# Changing a minibinder against a DUF2188 domain-containing protein

The target is a DUF2188 domain-containing protein from Rhizobiaceae.

Target sequence: MTWQIVLNDGSRHEVSGDIHFESVRGSKRICPSPIAASGDILVRAVEQHDIVLESPHGHHYKAAVEMVDGKWRVVGL

Starting binder: SIERDARIAAAQSPVVKELMGRGLPATPEEVVERLRGYFKNDRDREPGYELAKAVVIATKRGEARRRRQ

Here is the predicted structure of the unmutated complex.
Amino acid sequence: MTWQIVLNDGSRHEVSGDIHFESVRGSKRICPSPIAASGDILVRAVEQHDIVLESPHGHHYKAAVEMVDGKWRVVGL
Amino acid sequence: SIERDARIAAAQSPVVKELMGRGLPATPEEVVERLRGYFKNDRDREPGYELAKAVVIATKRGEARRRRQ
Repeated sequence: MTWQIVLNDGSRHEVSGDIHFESVRGSKRICPSPIAASGDILVRAVEQHDIVLESPHGHHYKAAVEMVDGKWRVVGL
Repeated sequence: SIERDARIAAAQSPVVKELMGRGLPATPEEVVERLRGYFKNDRDREPGYELAKAVVIATKRGEARRRRQ
């Protein structure tokens, strides 16, 4: 029961982090949240630009991978 | 491969520090120049450059977001 990065080829890859939400006009989106994953997966995620984050409960969120202050983060789109 | 993924993961922090020295590199050629000799193993070199490129893209992405706030 972990967060997953879902890539365009449909593959799922474990990602760890304290993933946060914010409310925007009554809906939830992911606020910038630090993450860790294998470097190969992060490279692929960055190259795609838009990724899907899948929650431990199977919910999908549009997101992108960024780097701030030398740390990988996901952010809601 | 599992071995390649492990090498990339182990290199993430040092590669970030090397690239981010005094500001974002402007071009792929600058990334290669900053990392000259950093990767001593041929198996690490191409994955290292791919990781370095991803770091630059992701950093520019985060910088753009900060400017919008």

All structures and binding effects here are computed rather than measured, and may be mistaken.

## 1. D5E/A58R

In the binder, D5 of helix 1 lies near the like-charged target D40. A58 of helix 3 rests against target E66, M67 and W72, with a backbone hydrogen bond to M67. What does D5E/A58R do?

It is predicted to weaken binding greatly, and no reliable bound arrangement emerges. Arginine may be too large for the alanine's site, though this mutant alone cannot separate the changes. The starting binder remains the working design.

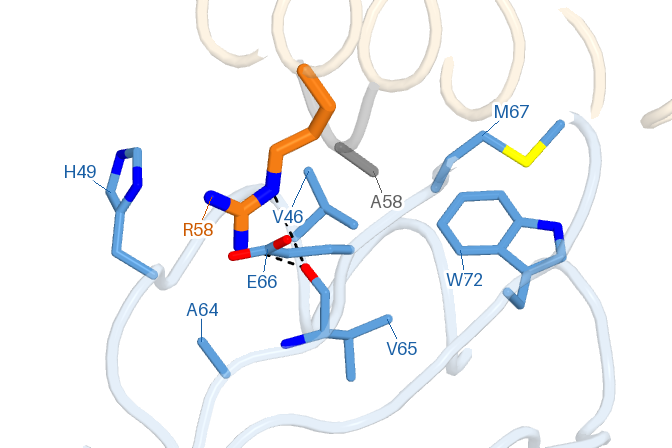
A58R near target E66, M67 and W72, with the old side chain gray, the new one orange and target residues blue. In every panel, a dashed line is a polar contact in that particular model; the description keeps to bonds found in a majority of the models.

## 2. D5E

What if D5E comes alone, lengthening the acidic side chain beside target D40?

Predicted affinity is about the same, and the change is not kept. E5 only grazes target S38. This points to A58R as the source of the previous loss.

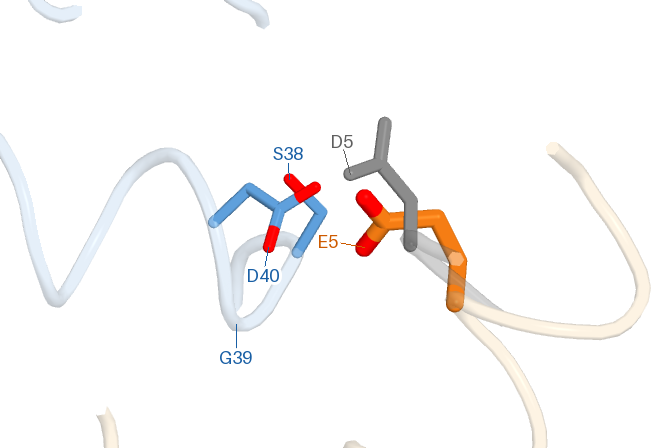
D5E beside target S38, G39 and D40.

## 3. A54V/A58K/R65Q

Along binder helix 3, A54 touches target V43 and V46, A58 meets target E66, M67 and W72, and R65 forms a salt bridge with target E66 while touching V75. How does A54V/A58K/R65Q fare?

Predicted affinity is much lower, and the binder's placement is uncertain. Crowding at either alanine site could contribute, as could removing the charge that pairs with E66.

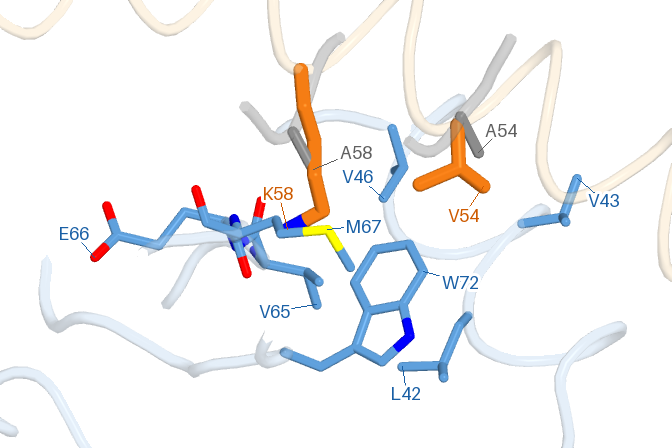
A58K and A54V overlaid on the earlier pose, near target V43, V46, M67 and W72.

## 4. D5E/R61V

Binder R61 hydrogen-bonds to the backbone of target V46 and V65 and leans on H49 and E66, while binder D5 neighbors target D40. What follows from D5E/R61V?

The pair is expected to hurt binding, and its contacts cannot be assigned. Since D5E alone is neutral, R61V is the likely cause: valine has neither arginine's reach nor its side-chain hydrogen-bond donors.

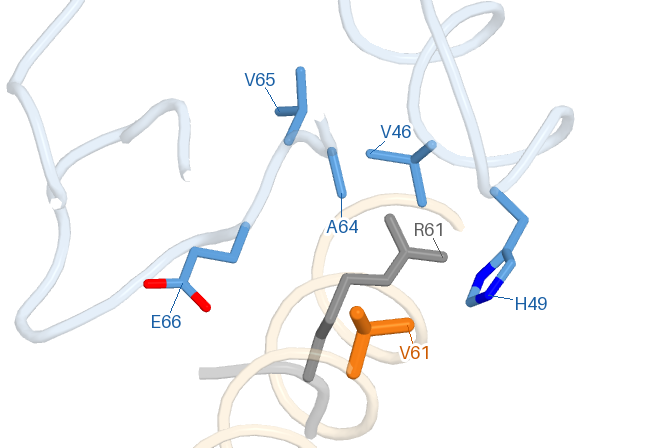
R61V with target V46, H49, V65 and E66.

## 5. G62V/R65K

G62 in binder helix 3 lightly brushes target E66, M67 and V68. Binder R65 pairs with target E66 and touches V75. Does G62V/R65K help or hurt?

This mutant is predicted to diminish binding sharply, leaving no dependable model of the complex. Branched valine may fit poorly in place of glycine, or lysine may fail to reproduce arginine's contacts despite its matching charge.

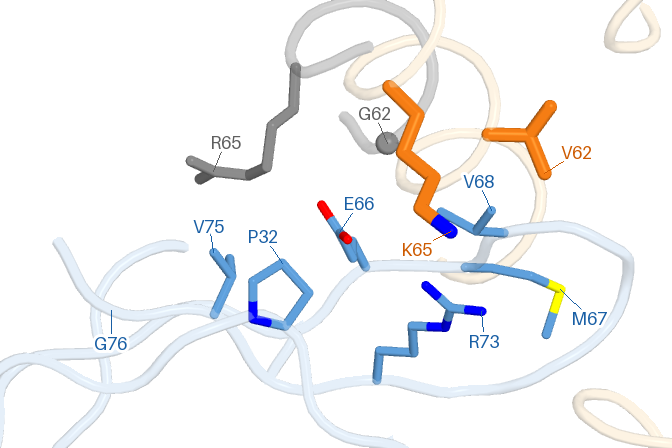
R65K and G62V overlaid on the earlier pose, near target E66, M67, V68 and V75.

## 6. A54V/R61N

Binder A54 sits against target V43 and V46, and binder R61 reaches the target backbone at V46 and V65. What is the effect of A54V/R61N?

It is expected to hurt binding badly, and the binder finds no clear position. Asparagine can donate hydrogen bonds but is probably too short to replace arginine, while valine may crowd the target helix.

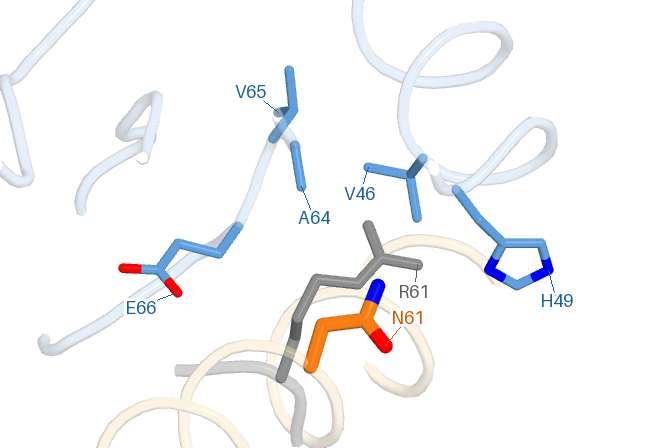
R61N near target V46, H49, V65 and E66.

## 7. L51Q

L51 in binder helix 3 makes a hydrophobic contact with target V43. What happens when L51Q puts a polar side chain there?

Predicted affinity is lower. The new contacts are uncertain, but this single change suggests that an amide is a poorer partner than leucine for the nonpolar V43.

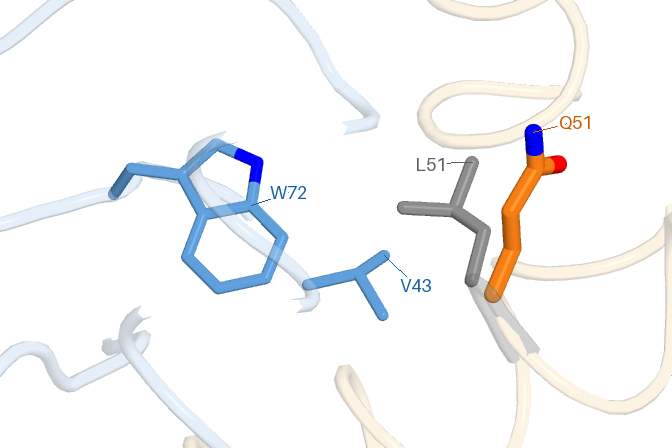
L51Q with target V43 and W72.

## 8. E50S/A58V/R61L

E50 in binder helix 3 lies near the similarly negative target E47. Binder A58 nestles against target E66, M67 and W72, and binder R61 bonds to the target backbone. How does E50S/A58V/R61L compare with the working design?

Its predicted affinity is far lower, with no trustworthy binding geometry. Any relief of repulsion at position 50 is probably outweighed by bulk at 58, the loss of hydrogen-bond donors at 61, or both.

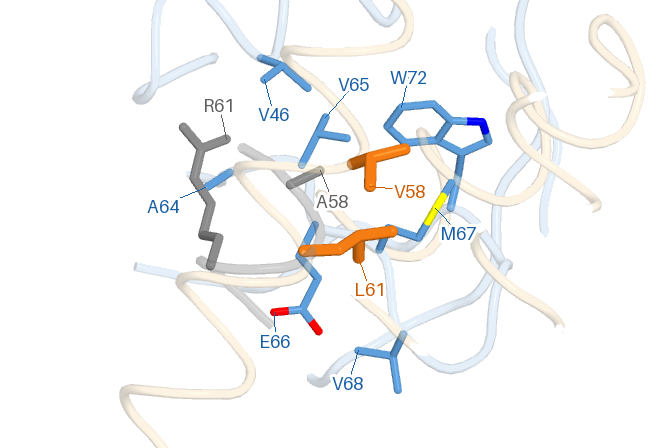
A58V and R61L overlaid on the earlier pose, near target V46, E66, M67 and W72.

## 9. E50N/L51I

Binder E50 is close to target E47, and binder L51 touches target V43. What comes of E50N/L51I, which removes a charge and reshapes a hydrophobic side chain?

The pair is predicted to weaken binding, and the interface cannot be modelled reliably. Isoleucine branches nearer the backbone and may meet V43 less well. Asparagine, a poor helix former, could also be responsible.

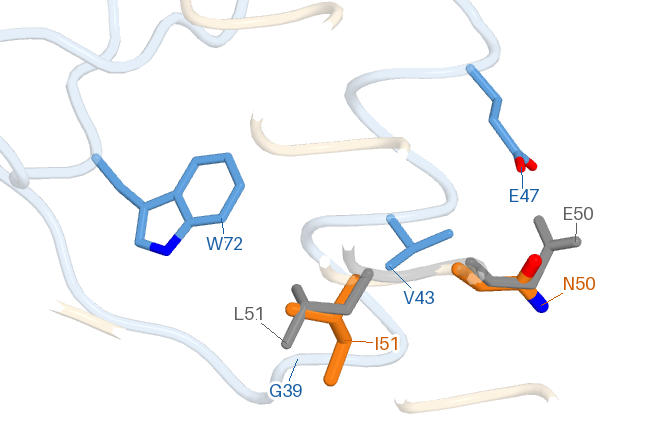
L51I and E50N near target G39, V43, E47 and W72.

## 10. Q12S/A58Y/R61Y

Q12 in binder helix 1 skims target G39, L42 and W72. Binder A58 lies against target E66, M67 and W72, and binder R61 bonds to the backbone of target V46 and V65. What does Q12S/A58Y/R61Y do?

It is predicted to diminish binding greatly, without a credible bound structure. Tyrosine probably overfills position 58, consistent with the arginine, lysine and valine mutants, although each also carries other changes.

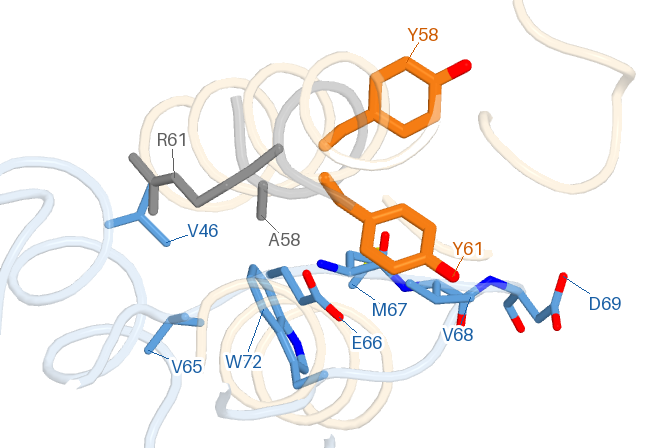
A58Y and R61Y overlaid on the earlier pose, near target V46, E66, M67 and W72.

## 11. A6N/E50R/G62R

A6 in binder helix 1 has no lasting target contact, binder E50 sits near target E47, and binder G62 just reaches target E66, M67 and V68. How does A6N/E50R/G62R fare?

It is predicted to strengthen binding greatly and becomes the working design. R50 forms a salt bridge with target D40, R62 lies along target E66 and V68, and N6 brushes target A36 and W72. Binder I2, D5 and A9 gain contacts with target A37, G39 and W72 respectively, while binder L51 loosens from target V43.

The arginines plausibly complement this acidic surface, with E50R also removing a repulsion, but no single change can take the credit.

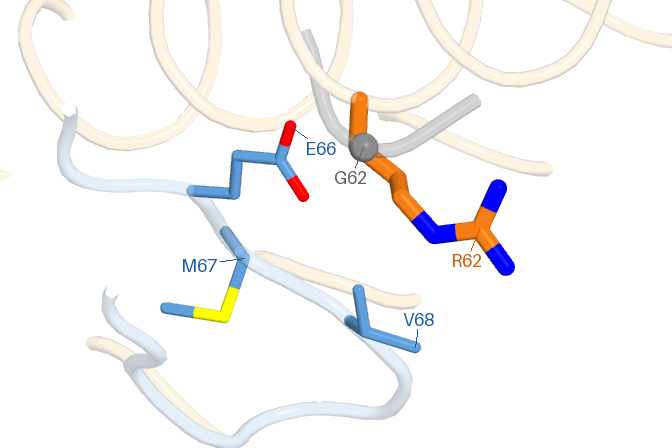
G62R beside target E66, M67 and V68.

## 12. G37P

G37 in binder helix 2 makes no consistent contact with the target. Does G37P matter?

It is expected to hurt binding severely. P37 also stays off the target, but binder A58 loses its backbone bond to target M67 and its contact with W72. Binder R61 loses contact with target E66, although binder L51 regains target V43. Proline may distort helix 2 and thereby shift helix 3.

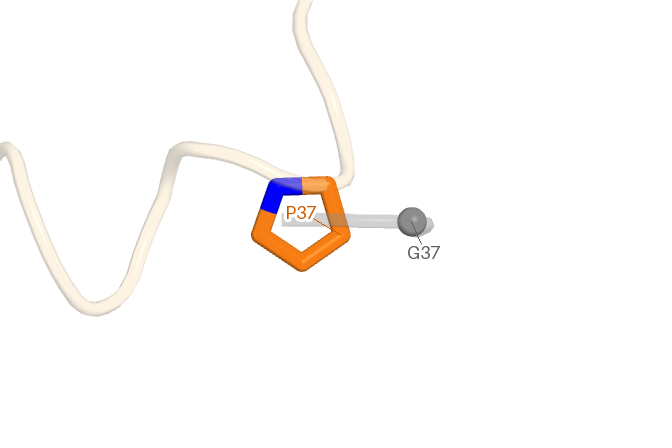
G37P, with no target residue close enough to draw.

## 13. R50K/L51Y/V55W

In binder helix 3, R50 pairs with target D40, L51 now only grazes target G39 and V43, and V55 rests on target M67 and W72. What is the result of R50K/L51Y/V55W?

Predicted affinity is much lower. K50 keeps the salt bridge and adds target V43, Y51 covers target G39, V43 and W72, and W55 retains only target M67. Meanwhile, binder A9, A10 and S13 lose their respective contacts with target W72, G70 and M67. The larger rings may wedge helix 1 away, so that local gains come at the expense of the wider fit.

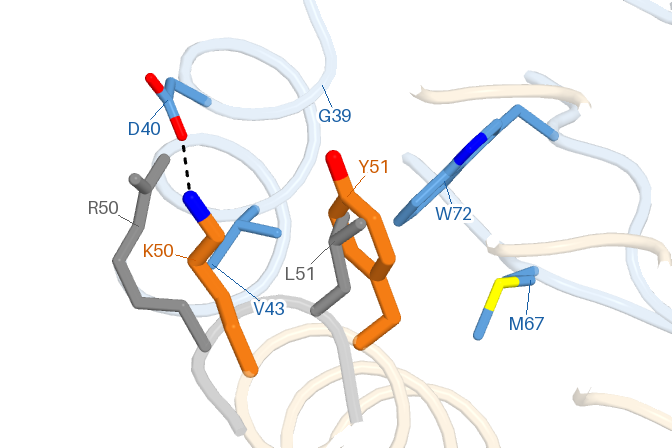
L51Y and R50K near target G39, D40, V43 and W72.

## 14. P47R

P47, early in binder helix 3, has no steady partner on the target. What happens with P47R?

The change is predicted to boost binding and joins the working design. R47 forms a salt bridge with target D40. That charge pairing is the likely reason, although replacing proline could also affect the helix.

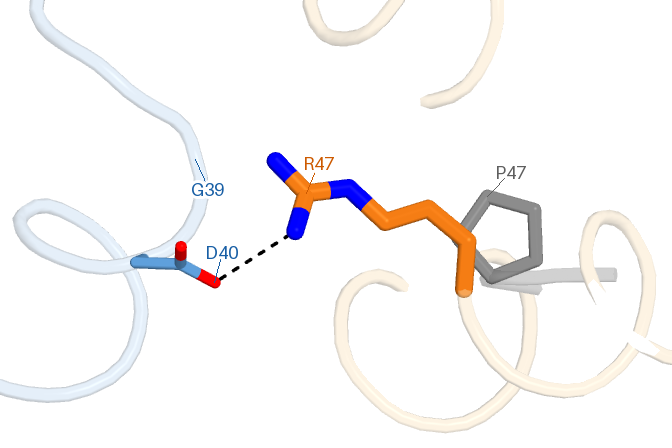
P47R with target G39 and D40.

## 15. R61Q/R62K

Binder R61 now hydrogen-bonds to the backbone of target V46, Q48 and V65 and touches E66. Binder R62 lies against target E66 and V68. How does R61Q/R62K compare?

It is predicted to weaken binding. K62 keeps the same partners, but Q61 trades the backbone bonds for a hydrogen bond and contact with target H49. Binder A58 also loses its backbone bond to target M67. These losses suggest that glutamine anchors the helix less well, though R62K may contribute.

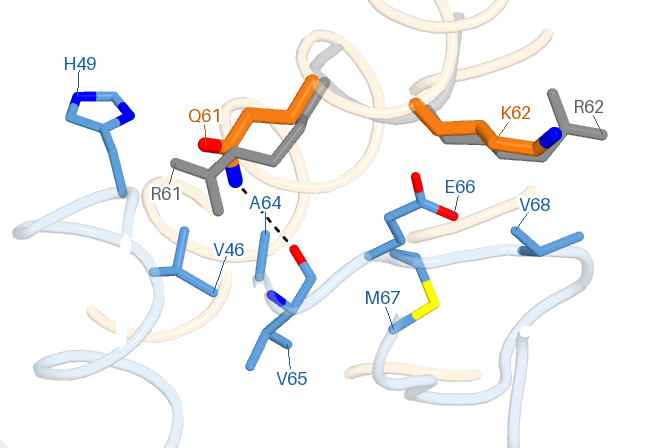
R61Q and R62K near target V46, H49, V65, E66 and V68.

## 16. I2V/R47F/A54L

I2 in binder helix 1 touches target A37, binder R47 pairs with target D40, and binder A54 fits against target V43 and V46. What does I2V/R47F/A54L do?

This mutant is expected to hurt binding greatly, and how it would sit on the target is unclear. Phenylalanine cannot keep the salt bridge, and leucine may crowd position 54, as suspected for valine. The share due to I2V is unknown.

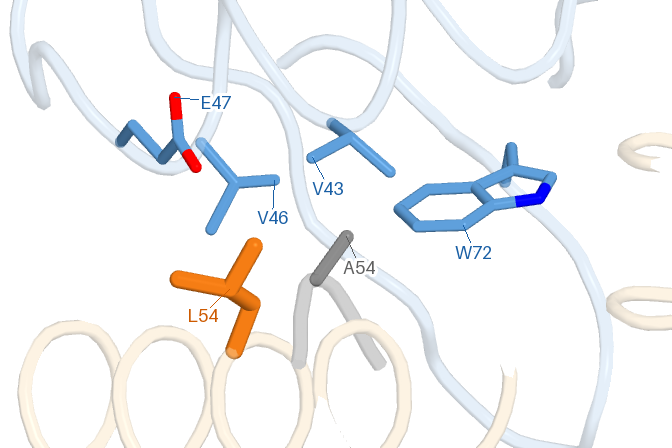
A54L near target V43, V46, E47 and W72.

## 17. P14R/V56I

Neither P14 in binder helix 1 nor V56 in binder helix 3 holds a steady target contact. What follows from P14R/V56I?

Predicted affinity is higher, and both changes enter the working design. Neither new residue consistently touches the target, so contacts do not explain the gain. A more regular helix 1, better internal packing or added positive charge are all possibilities.

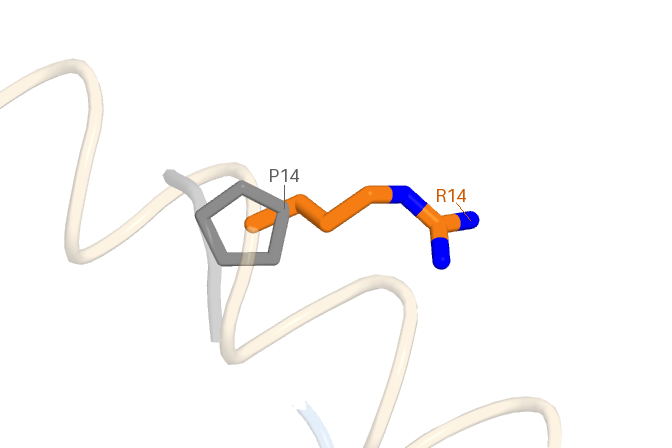
P14R, with no target residue near enough to show.

## 18. L51W/R65L

In the working design, L51 rests on target V43, while R65 touches target E66 and V75 and forms a salt bridge with E66. Does L51W/R65L help or hurt?

The pair is predicted to diminish binding. W51 spreads over target G39, D40 and V43 and hydrogen-bonds to D40, and binder R50 gains contact with target V43 and a salt bridge to E47. However, L65 only skims target E66, V75 and L77, and binder I2, A58 and R61 lose contact with target S38, W72 and E66 respectively. Losing the E66 salt bridge, or shifting to accommodate tryptophan, may outweigh the gains.

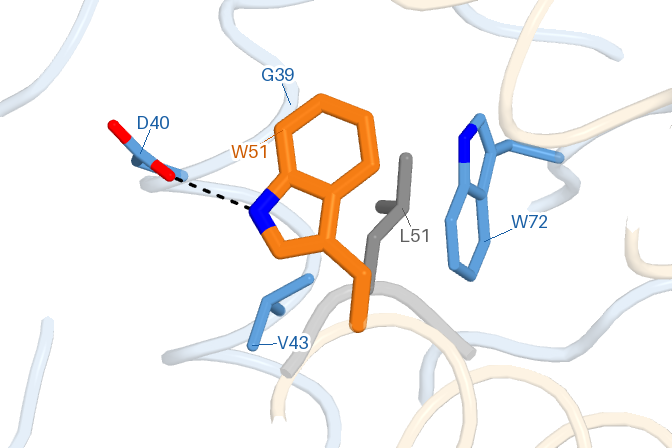
L51W beside target G39, D40, V43 and W72.

## What this target wants from a binder

The best design overall is mutant 17, which carries A6N/P14R/P47R/E50R/V56I/G62R and has much higher predicted affinity than the starting binder.

Final sequence: SIERDNRIAAAQSRVVKELMGRGLPATPEEVVERLRGYFKNDRDRERGYRLAKAVIIATKRREARRRRQ

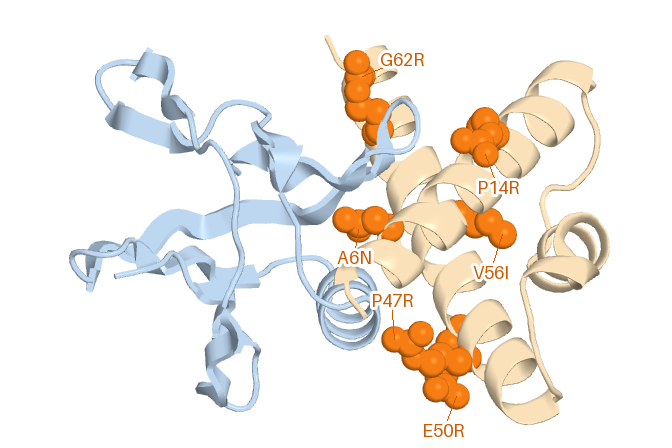
The final complex, with the target pale blue, the binder pale orange and side chains that differ from the start as orange spheres.

The predictions favor a close fit of binder helix 3 against target V43, V46, M67 and W72. Alanine suits binder positions 54 and 58, the latter bonding backbone to backbone with M67, and the moderately sized hydrophobic L51, V55 and I57 surround them. Binder helix 1 adds support, with I2 and D5 along target A37 to G39, and A9, A10 and S13 against target W72, G70 and M67.

Around this center, the predictions favor long, positive side chains. Binder R61 hydrogen-bonds to the target backbone, and R62 lies along target E66 and V68. Binder R47, R65 and K17 form salt bridges with target D40, E66 and D69 respectively. Binder R50 arrives in a favorable group of changes, though its bridge to D40 is absent from the final model.

The predictions disfavor larger residues at binder positions 54 and 58, replacements for R61 or R65, and large aromatic rings at 51 and 55, although this evidence comes from combined changes. Single changes argue against glutamine at 51 and proline at 37. Extra contacts at one position are not expected to help if they cost the fit of the rest of the interface.